# Side-chain swaps in a nanobody against (S)-norcoclaurine synthase

Target, (S)-norcoclaurine synthase from Asteroideae: MFGSLSEEVEVKVSADKAWQLYGTIKLGEIAAKHTLEHIDVIEGDGGVGTIIKVTFKPGSRVSYCKEKFTMIDNDKMVREVEIIEGGYLDFGFTLYRIRIEVKDNPNDETGSSCVVKMTIEYEVKEEAADNTSLATIEPFVVLMKFANEHLLSST

Starting nanobody, numbered sequentially along the chain: DVQLVESGGGLVQAGGSLGLSCAASGTISSINLMGWYRQAPGKQREMVATSILGDITRYADSAKGRFTISRDNAKNTVYLQMNSLKPEDTAVYYCNYRELEYEMPEGEYWGQGTQVTVSS

The predicted pose of the binder on its target:
């Protein structure tokens, strides 16, 4: 069973500035300050093929997962990350992919703002269909809030 | 554990206004969503408005322009100001609280519901 959820947020920084955060492992550092316990790089340098271990906060349903950076397109400002171990995969998910996109704001001709879109795509075994509700978009809305606050306050 | 107490429901004529409030108490997470859902007789429960951390708001299409969600974070209280009420807004309104400190949702709580009736 396949599903997809997404959310877009406007941010008052250029697409290039937003991509420096959203397009790189630096986004994971924002998550580690707010919504995760910590992140460790297991393999790679932040490019395609990079594997990170995500440790969740105490009391979470899962203790960790491993995520792989599977696609990065700096020209289109799109990247994808997939869970390859633990996390949702322990709940009957056969695919869990996060897509991050930065686009020019169609309502802003100055280029001083952009739109960030986060998408989750997932596939769940038929026998685990009741677990589909575990995949929600709100934690990524929270991540975008903190990331965008960082972008607006940092120089 | 989180407890939610709703208030402010009642009977109002079409075109009128009502304000709802919901106070959360107990172990309050630092990152959470509070919101309002409603369920009319024979219908599914539907989102009306949500607020994440007091500054990210969402509205159902049916609520946009007429309803305003707000929060008092110091009181852990969410408000729904409902204006230009229509008979189709008649429903039980439920307060919702969700913890968002983790990538996977944990801890979701609901209020007992408060009846809103809009007479034609």
């Amino acid at each position: 069973m396949f599903g997809s959820l997404s959310e877009e947020v406007e941010v008052k920084v250029s697409a290039d500035k937003a991509w420096q955060l959203y397009g790189t492992i630096k986004l994971g550092e924002i998550a580690a300050k707010h919504t995760l316990e910590h992140i460790d790089v297991i393999e790679g340098d932040g490019g395609v093929g990079t594997i990170i271990k995500v440790t969740f906060k105490p009391g979470s349903r899962v203790s960790y997962c491993k995520e792989k950076f599977t696609m990065i397109d700096n020209d289109k400002m799109v990247r994808e990350v997939e869970i390859i171990e633990g996390g949702y995969l322990d709940f009957g998910f056969t695919l869990y992919r996060i897509r991050i996109e930065v686009k020019d704001n169609p309502n802003d001709e100055t280029g001083s703002s952009c739109v960030v879109k986060m998408t989750i795509e997932y596939e769940v075994k038929e026998e685990a269909a009741d677990n589909t509700s575990l995949a929600t978009i709100e934690p990524f809305v929270v991540l975008m809030k903190f990331a965008n606050e960082h972008l607006l306050s940092s120089t | 554990d989180v407890q939610l107490v709703e208030s402010g429901g009642g009977l109002v004529q079409a075109g009128g206004s009502l304000g709802l409030s919901c106070a959360a108490s107990g172990t309050i997470s630092s990152i959470n969503l509070m919101g309002w859902y409603r369920q009319a007789p024979g219908k599914q429960r539907e989102m009306v408005a949500t607020s994440i951390l007091g500054d990210i708001t969402r509205y159902a299409d049916s609520a946009k322009g007429r309803f305003t969600i707000s929060r008092d974070n110091a009181k852990n209280t969410v408000y729904l100001q409902m204006n230009s009420l229509k008979p189709e807004d008649t429903a039980v309104y439920y307060c919702n609280y969700r913890e968002l400190e983790y990538e996977m949702p944990e801890g979701e709580y609901w209020g007992q519901g408060t009846q809103v009736t809009v007479s034609s």

Every structure and outcome here is computed, and none comes from a binding measurement.

## E103->D

Q: What is your best estimate: does E103->D strengthen, weaken or preserve binding?

A: It weakens binding, by this estimate. In the baseline (the best design so far), E103 in CDR3 rests against the target's L36 and F56, close to the like charge of its E67. Aspartate keeps that charge on a shorter arm, which may suit these greasy neighbors even less. The variant has no reliable pose to test that idea against.

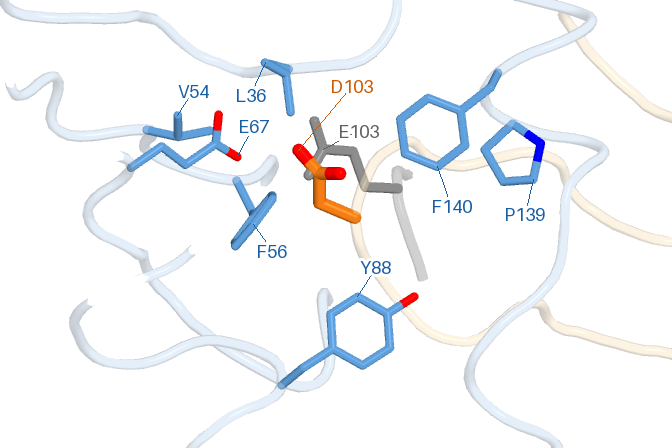
E103->D overlaid on the baseline pose near target L36, F56 and E67, with the old side chain gray, the new one orange and target residues blue. The close-ups each come from a single predicted structure, whose polar contacts are dashed; the discussion ignores those that don't recur across predictions.

## D55->N/R98->K

Q: Does D55->N/R98->K strengthen the nanobody's hold on the target?

A: No, predicted binding gets weaker. D55 in CDR2 forms a salt bridge with target K145, and R98 in CDR3 forms one with target E138. Neutral N55 only grazes its partner, as does K98 despite keeping its charge. Losing these bridges probably outweighs new contacts from the binder's Y102 and E103, though neither swap can be blamed alone.

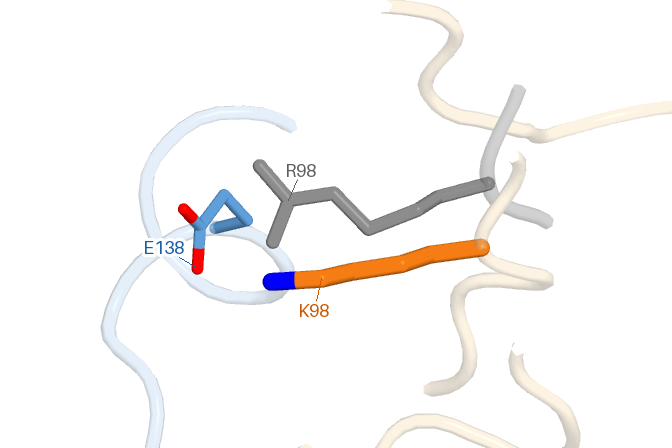
R98->K beside target E138.

## L100->Y/Y102->K

Q: Does L100->Y/Y102->K leave binding unchanged?

A: No, predicted binding falls sharply. In the baseline's CDR3, L100 lies against target E138 and V142, and Y102 against target K57. Putting a lysine near that lysine could cause repulsion, and tyrosine adds bulk and a hydroxyl at 100. With no dependable pose, both explanations remain guesses.

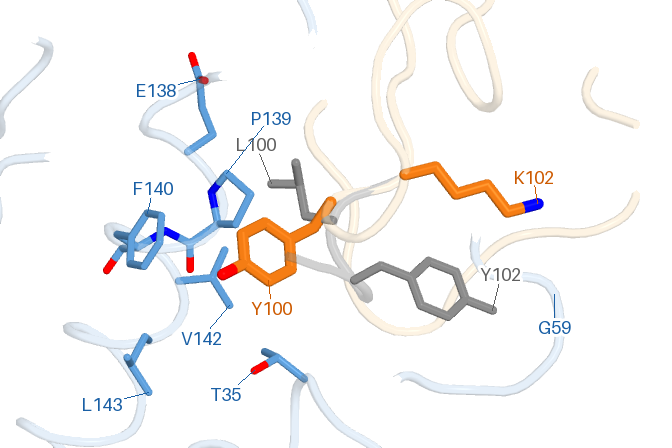
L100->Y/Y102->K overlaid on the baseline pose near target T35, E138, P139 and V142.

## I31->F/E103->H

Q: Which way does I31->F/E103->H shift affinity?

A: Downward; predicted affinity drops. I31 in CDR1 sits on the target's helical V142 and F146, where a rigid ring may fit less well. Histidine removes the acid near target E67 but is still polar. The variant's placement is too uncertain to show which swap matters.

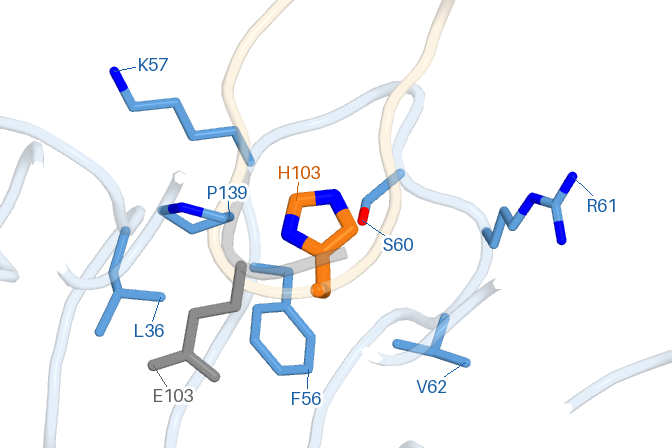
E103->H overlaid on the baseline pose near target L36, F56 and K57.

## I56->Q/L100->Q

Q: By your best estimate, does I56->Q/L100->Q strengthen, weaken or preserve binding?

A: It weakens binding greatly, by this estimate. I56 in CDR2 covers target V141 and K145, while L100 covers E138 and V142 on the same helix. Two polar amides would plausibly shield those valines less well than hydrocarbon does, but no trustworthy pose emerges to confirm it.

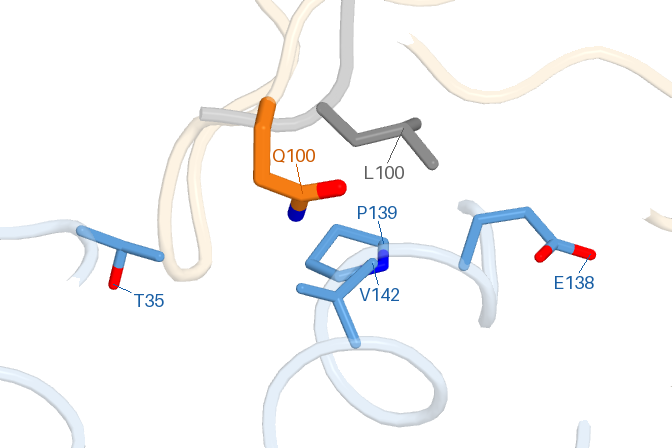
L100->Q with target T35, E138, P139 and V142.

## I31->F/L53->G

Q: Does I31->F/L53->G tighten the hold on the target?

A: No, modelled binding gets much weaker. The binder's I31 and its CDR2 residue L53 both touch target F146, with L53 also leaning on K145. Glycine removes a side chain and loosens the backbone just as phenylalanine adds bulk nearby. The pose is unresolved, and although I31->F has now appeared in two weaker variants, it has not been tested alone.

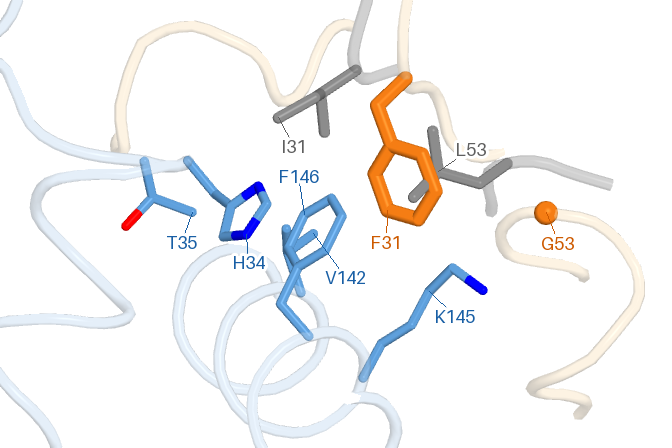
I31->F/L53->G with target V142, K145 and F146.

## I52->V/T57->K

Q: Is binding unchanged by I52->V/T57->K?

A: No, predicted binding goes down. I52 in CDR2 meets target E138 and V141, and valine, a carbon shorter, may reach them less well. The binder's T57 has no consistent contact to lose. The variant cannot be placed with confidence, so the lysine's part is unknown.

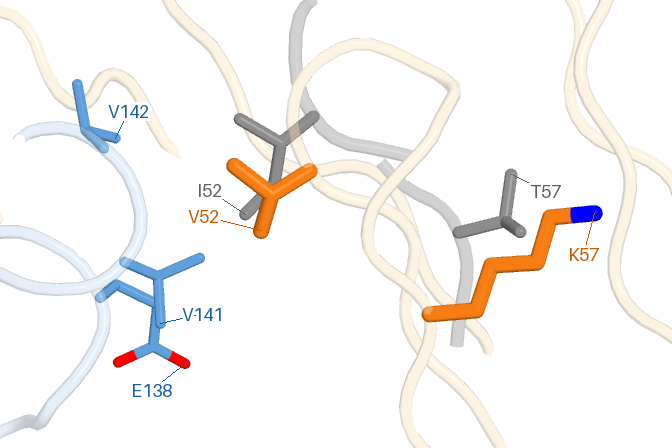
I52->V/T57->K with target E138, V141 and V142.

## E101->P

Q: Predict the direction in which E101->P shifts affinity.

A: Downward; affinity likely drops. E101 in CDR3 only brushes target H34, T35, L36 and K57, so lost contacts explain little. Proline restricts the backbone and removes its amide hydrogen, which may distort the loop, though there is no reliable pose to inspect.

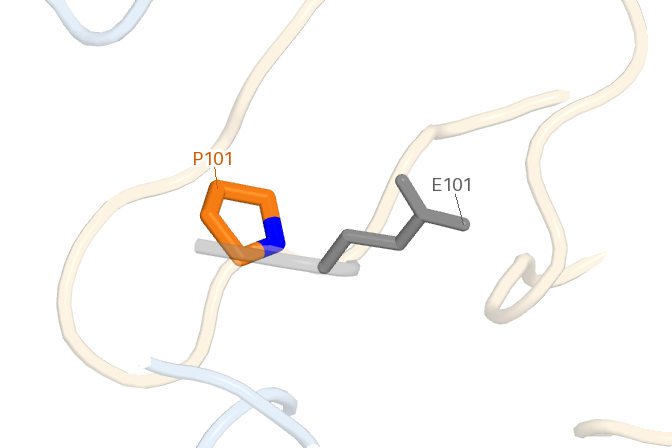
E101->P overlaid on the baseline pose, with no target residue close enough to draw.

## E103->L/P105->Q

Q: What is your best estimate for E103->L/P105->Q: stronger, weaker or preserved binding?

A: Stronger, by this estimate. Leucine removes the charge near target E67, settles against F140 and makes a backbone hydrogen bond to Y88. Q105, like the proline before it, only skims the target. The binder's Y102 also gains contact with target V54 and F56.

Since aspartate and histidine both featured in weaker variants, a nonpolar side chain probably suits position 103, although the swap at 105 may contribute. Both swaps enter the baseline.

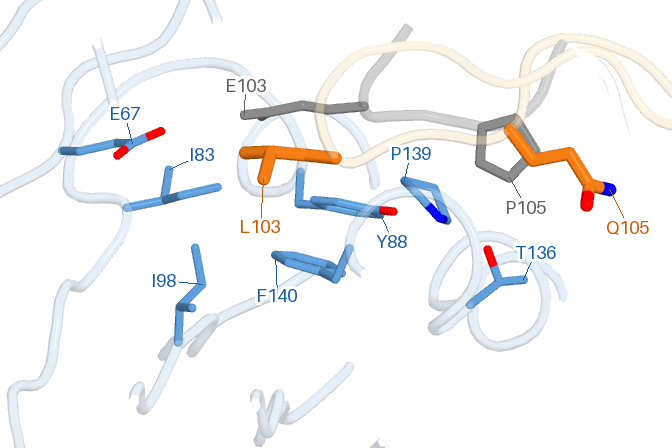
E103->L/P105->Q with target E67, Y88, T136, P139 and F140.

## L53->Q/M104->Q

Q: Does L53->Q/M104->Q strengthen the nanobody's grip?

A: No, predicted binding stays roughly where it was. Q53 gives up leucine's contacts with target K145 and F146. In CDR3, M104 touches target F56, R61, V62, Y88 and F91, of which glutamine keeps only F56 and Y88. New backbone hydrogen bonds, from binder L103 to target Y96 and binder Q105 to target Y88, may compensate, although L103 loses its own bond to Y88. The baseline stays as it is.

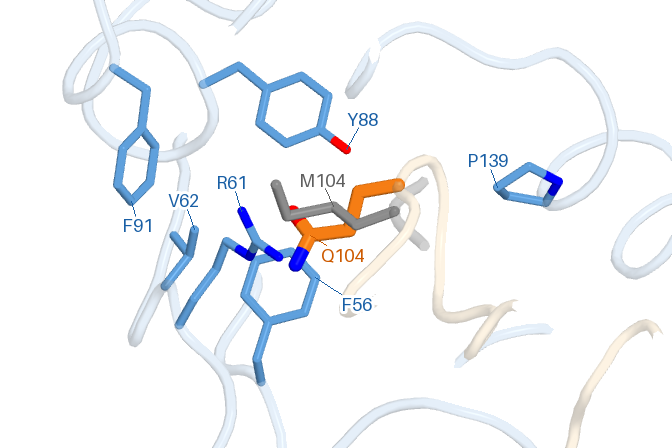
M104->Q with target F56, R61, V62, Y88 and F91.

## M104->E

Q: Does M104->E leave binding where it was?

A: No, computed binding goes down. Glutamate gains a salt bridge with target R61 and still touches Y88, but loses methionine's packing against F56, V62 and F91. Similarly sized glutamine was tolerated in the previous variant, so the likely problem is the cost of burying a charge beside aromatic rings.

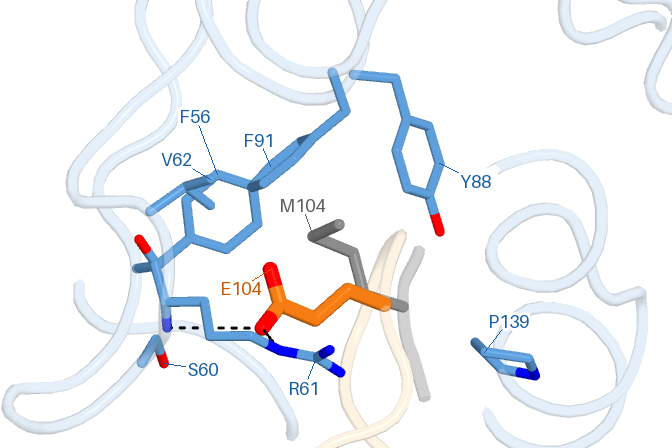
M104->E with target F56, R61, V62, Y88 and F91.

## I56->W

Q: In which direction does I56->W move affinity?

A: Neither direction; affinity is likely about the same. Tryptophan keeps isoleucine's contact with target V141 and trades K145 for E7. The site seems to have room for a large ring without rewarding it, so the baseline keeps I56.

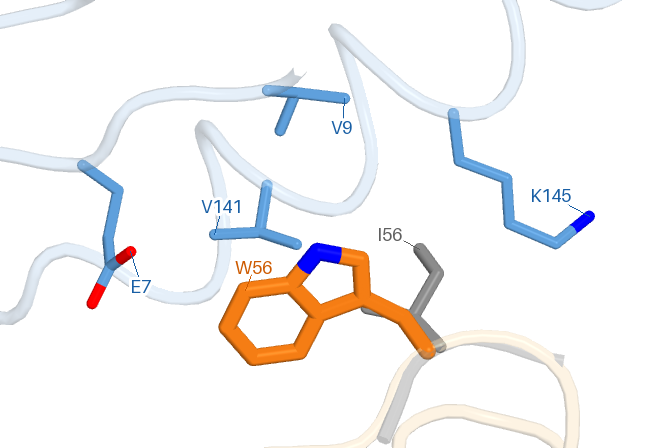
I56->W with target E7, V141 and K145.

## I52->N/R98->V

Q: Would you estimate that I52->N/R98->V strengthens, weakens or preserves binding?

A: It weakens binding considerably, by this estimate. N52 stays on target V141 and hydrogen-bonds to E138, but V98 cannot replace arginine's salt bridge with that glutamate and makes no lasting contact. The binder's I31 also slips off target F146, and its I56 off K145. A looser grip along this helix may explain the drop, with neither swap isolated.

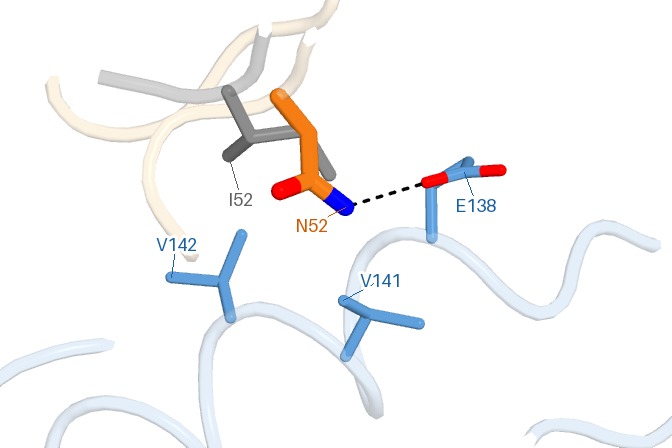
I52->N with target E138, V141 and V142.

## E101->S

Q: Does E101->S strengthen the hold on the target?

A: Yes, it is predicted to strengthen binding. In the current baseline, E101 hydrogen-bonds to target S60, whereas serine only brushes F56, S60 and P139. The gain seems to come from its neighbors: binder E106 takes over bonding to S60, L100 reaches target P139, and L103 reaches target I98, although M104 loses target F91. A small, uncharged residue may let the loop settle without proline's constraint. S101 joins the baseline.

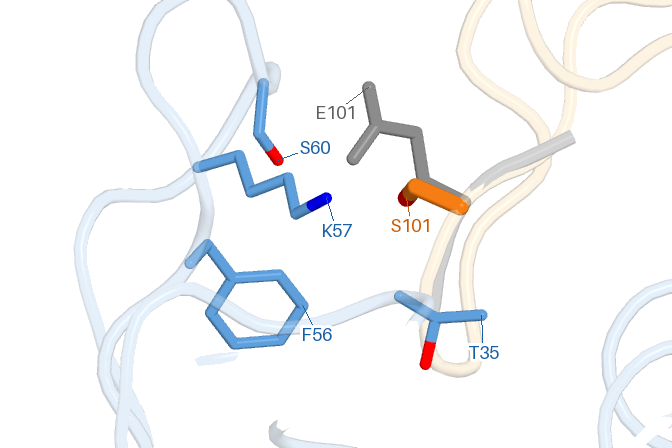
E101->S with target T35, F56, K57 and S60.

## L100->F/Q105->S

Q: Does L100->F/Q105->S leave binding unchanged?

A: No, predicted binding goes up. F100 keeps leucine's contacts with target E138 and P139 and extends to T136. S105 retains the backbone hydrogen bond to target R61, then adds packing and a backbone-to-backbone hydrogen bond with L134. Perhaps the ring covers more surface while the small serine lets the main chains approach.

The improvement comes even though binder R98 loses its salt bridge to E138. Both swaps are carried forward and share the credit. The earlier setback with tyrosine at 100 included Y102->K, so it says little against a ring here.

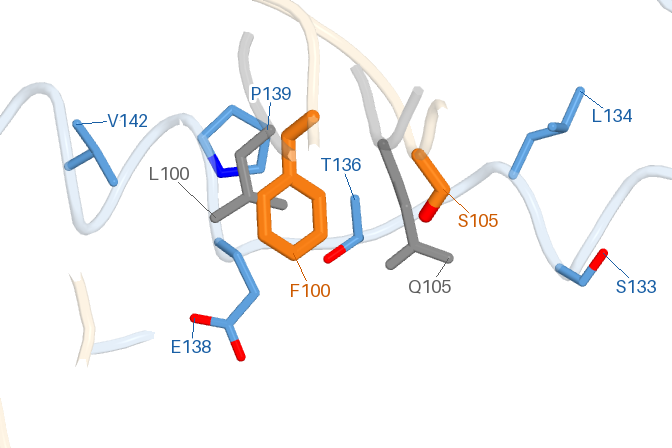
L100->F/Q105->S with target L134, T136, E138 and P139.

## Y102->L

Q: Predict which way Y102->L shifts affinity.

A: Steeply downward, according to the prediction. By now Y102 nestles among target A31, T35, L36, V54, F56, E67 and F140, and hydrogen-bonds to E67. Leucine touches only T35, L36 and P139, and a new salt bridge from binder E106 to target R61 does not make up the difference. This mostly nonpolar site appears to need tyrosine's combination of a broad ring and a polar tip.

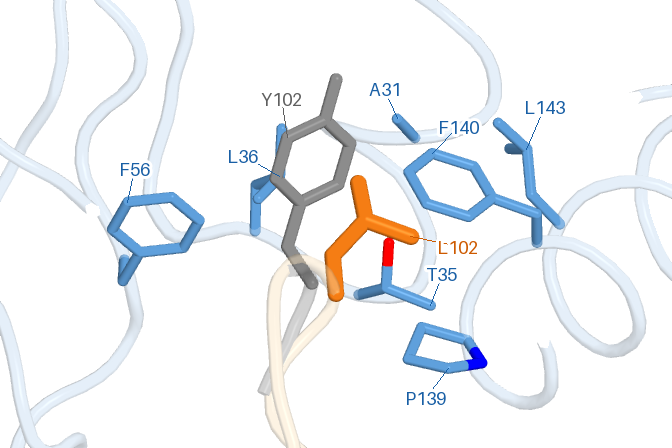
Y102->L with target A31, T35, L36, F56, P139 and F140.

## L33->K/M104->E

Q: What is your best estimate: does L33->K/M104->E strengthen, weaken or preserve binding?

A: It weakens binding severely, by this estimate, and leaves no credible pose. L33 in CDR1 is only just in reach of target E138, while M104 lies against target R61, Y88 and F91. Each swap offers an opposite charge to a nearby target residue, but M104->E was already unfavorable alone in an earlier baseline. How much the lysine adds to the loss is unclear.

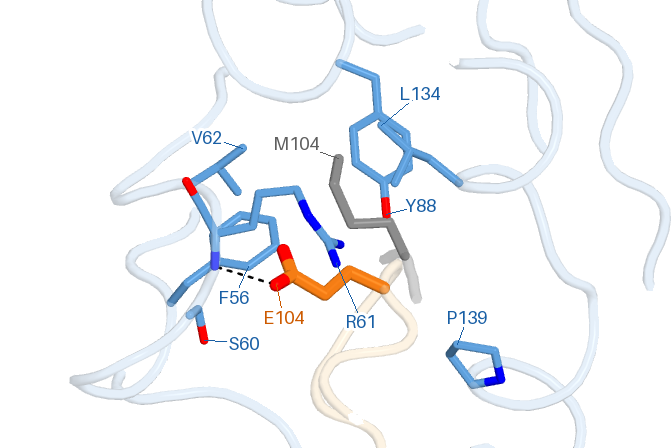
M104->E with target F56, R61, Y88 and L134.

## What this target wants from a binder

The best design overall carries L100->F/E101->S/E103->L/P105->S, all in CDR3. It is predicted to bind far better than the start, with a confidently modelled interface.

Its sequence: DVQLVESGGGLVQAGGSLGLSCAASGTISSINLMGWYRQAPGKQREMVATSILGDITRYADSAKGRFTISRDNAKNTVYLQMNSLKPEDTAVYYCNYREFSYLMSEGEYWGQGTQVTVSS

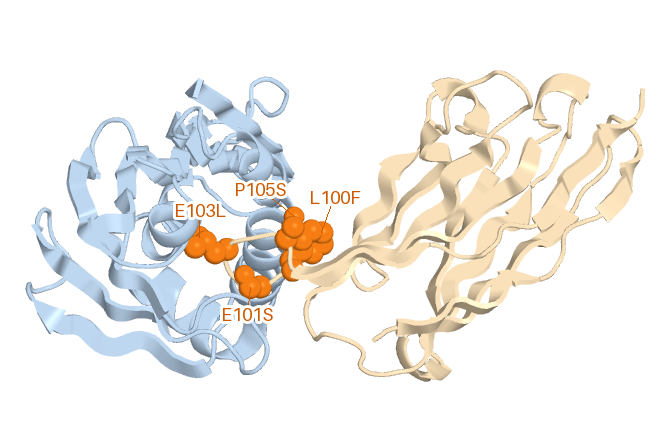
The whole final complex, with the target pale blue, the binder pale orange and side chains that differ from the start as orange spheres.

The predictions favor a CDR3 that fills the target's aromatic-lined surface with uncharged side chains. The clearest requirement is tyrosine at binder position 102, which both packs and hydrogen-bonds to target E67. Beside it, the favored residues are leucine at 103 against target F56, I83, Y88 and Y96, phenylalanine at 100 over P139, and methionine at 104, where glutamine may also serve. Small serines are favored at 101 and 105, the latter bonding through its backbone to target R61 and L134.

Along the target helix from E138 to F146, the best design keeps the binder's nonpolar I31, I52, L53 and I56, with some latitude at 53 and 56. Its salt bridges run from binder D55 to target K145 and from binder R58 to target E7 and E138. R98 is also retained, though its bridge is absent from the final model.

The predictions argue against acids at binder positions 103 and 104, proline at 101, and replacing Y102 with leucine. They also advise caution with polar swaps that uncover the target helix, though those were only tested in pairs. In these models, a new salt bridge does not repay the loss of good aromatic packing.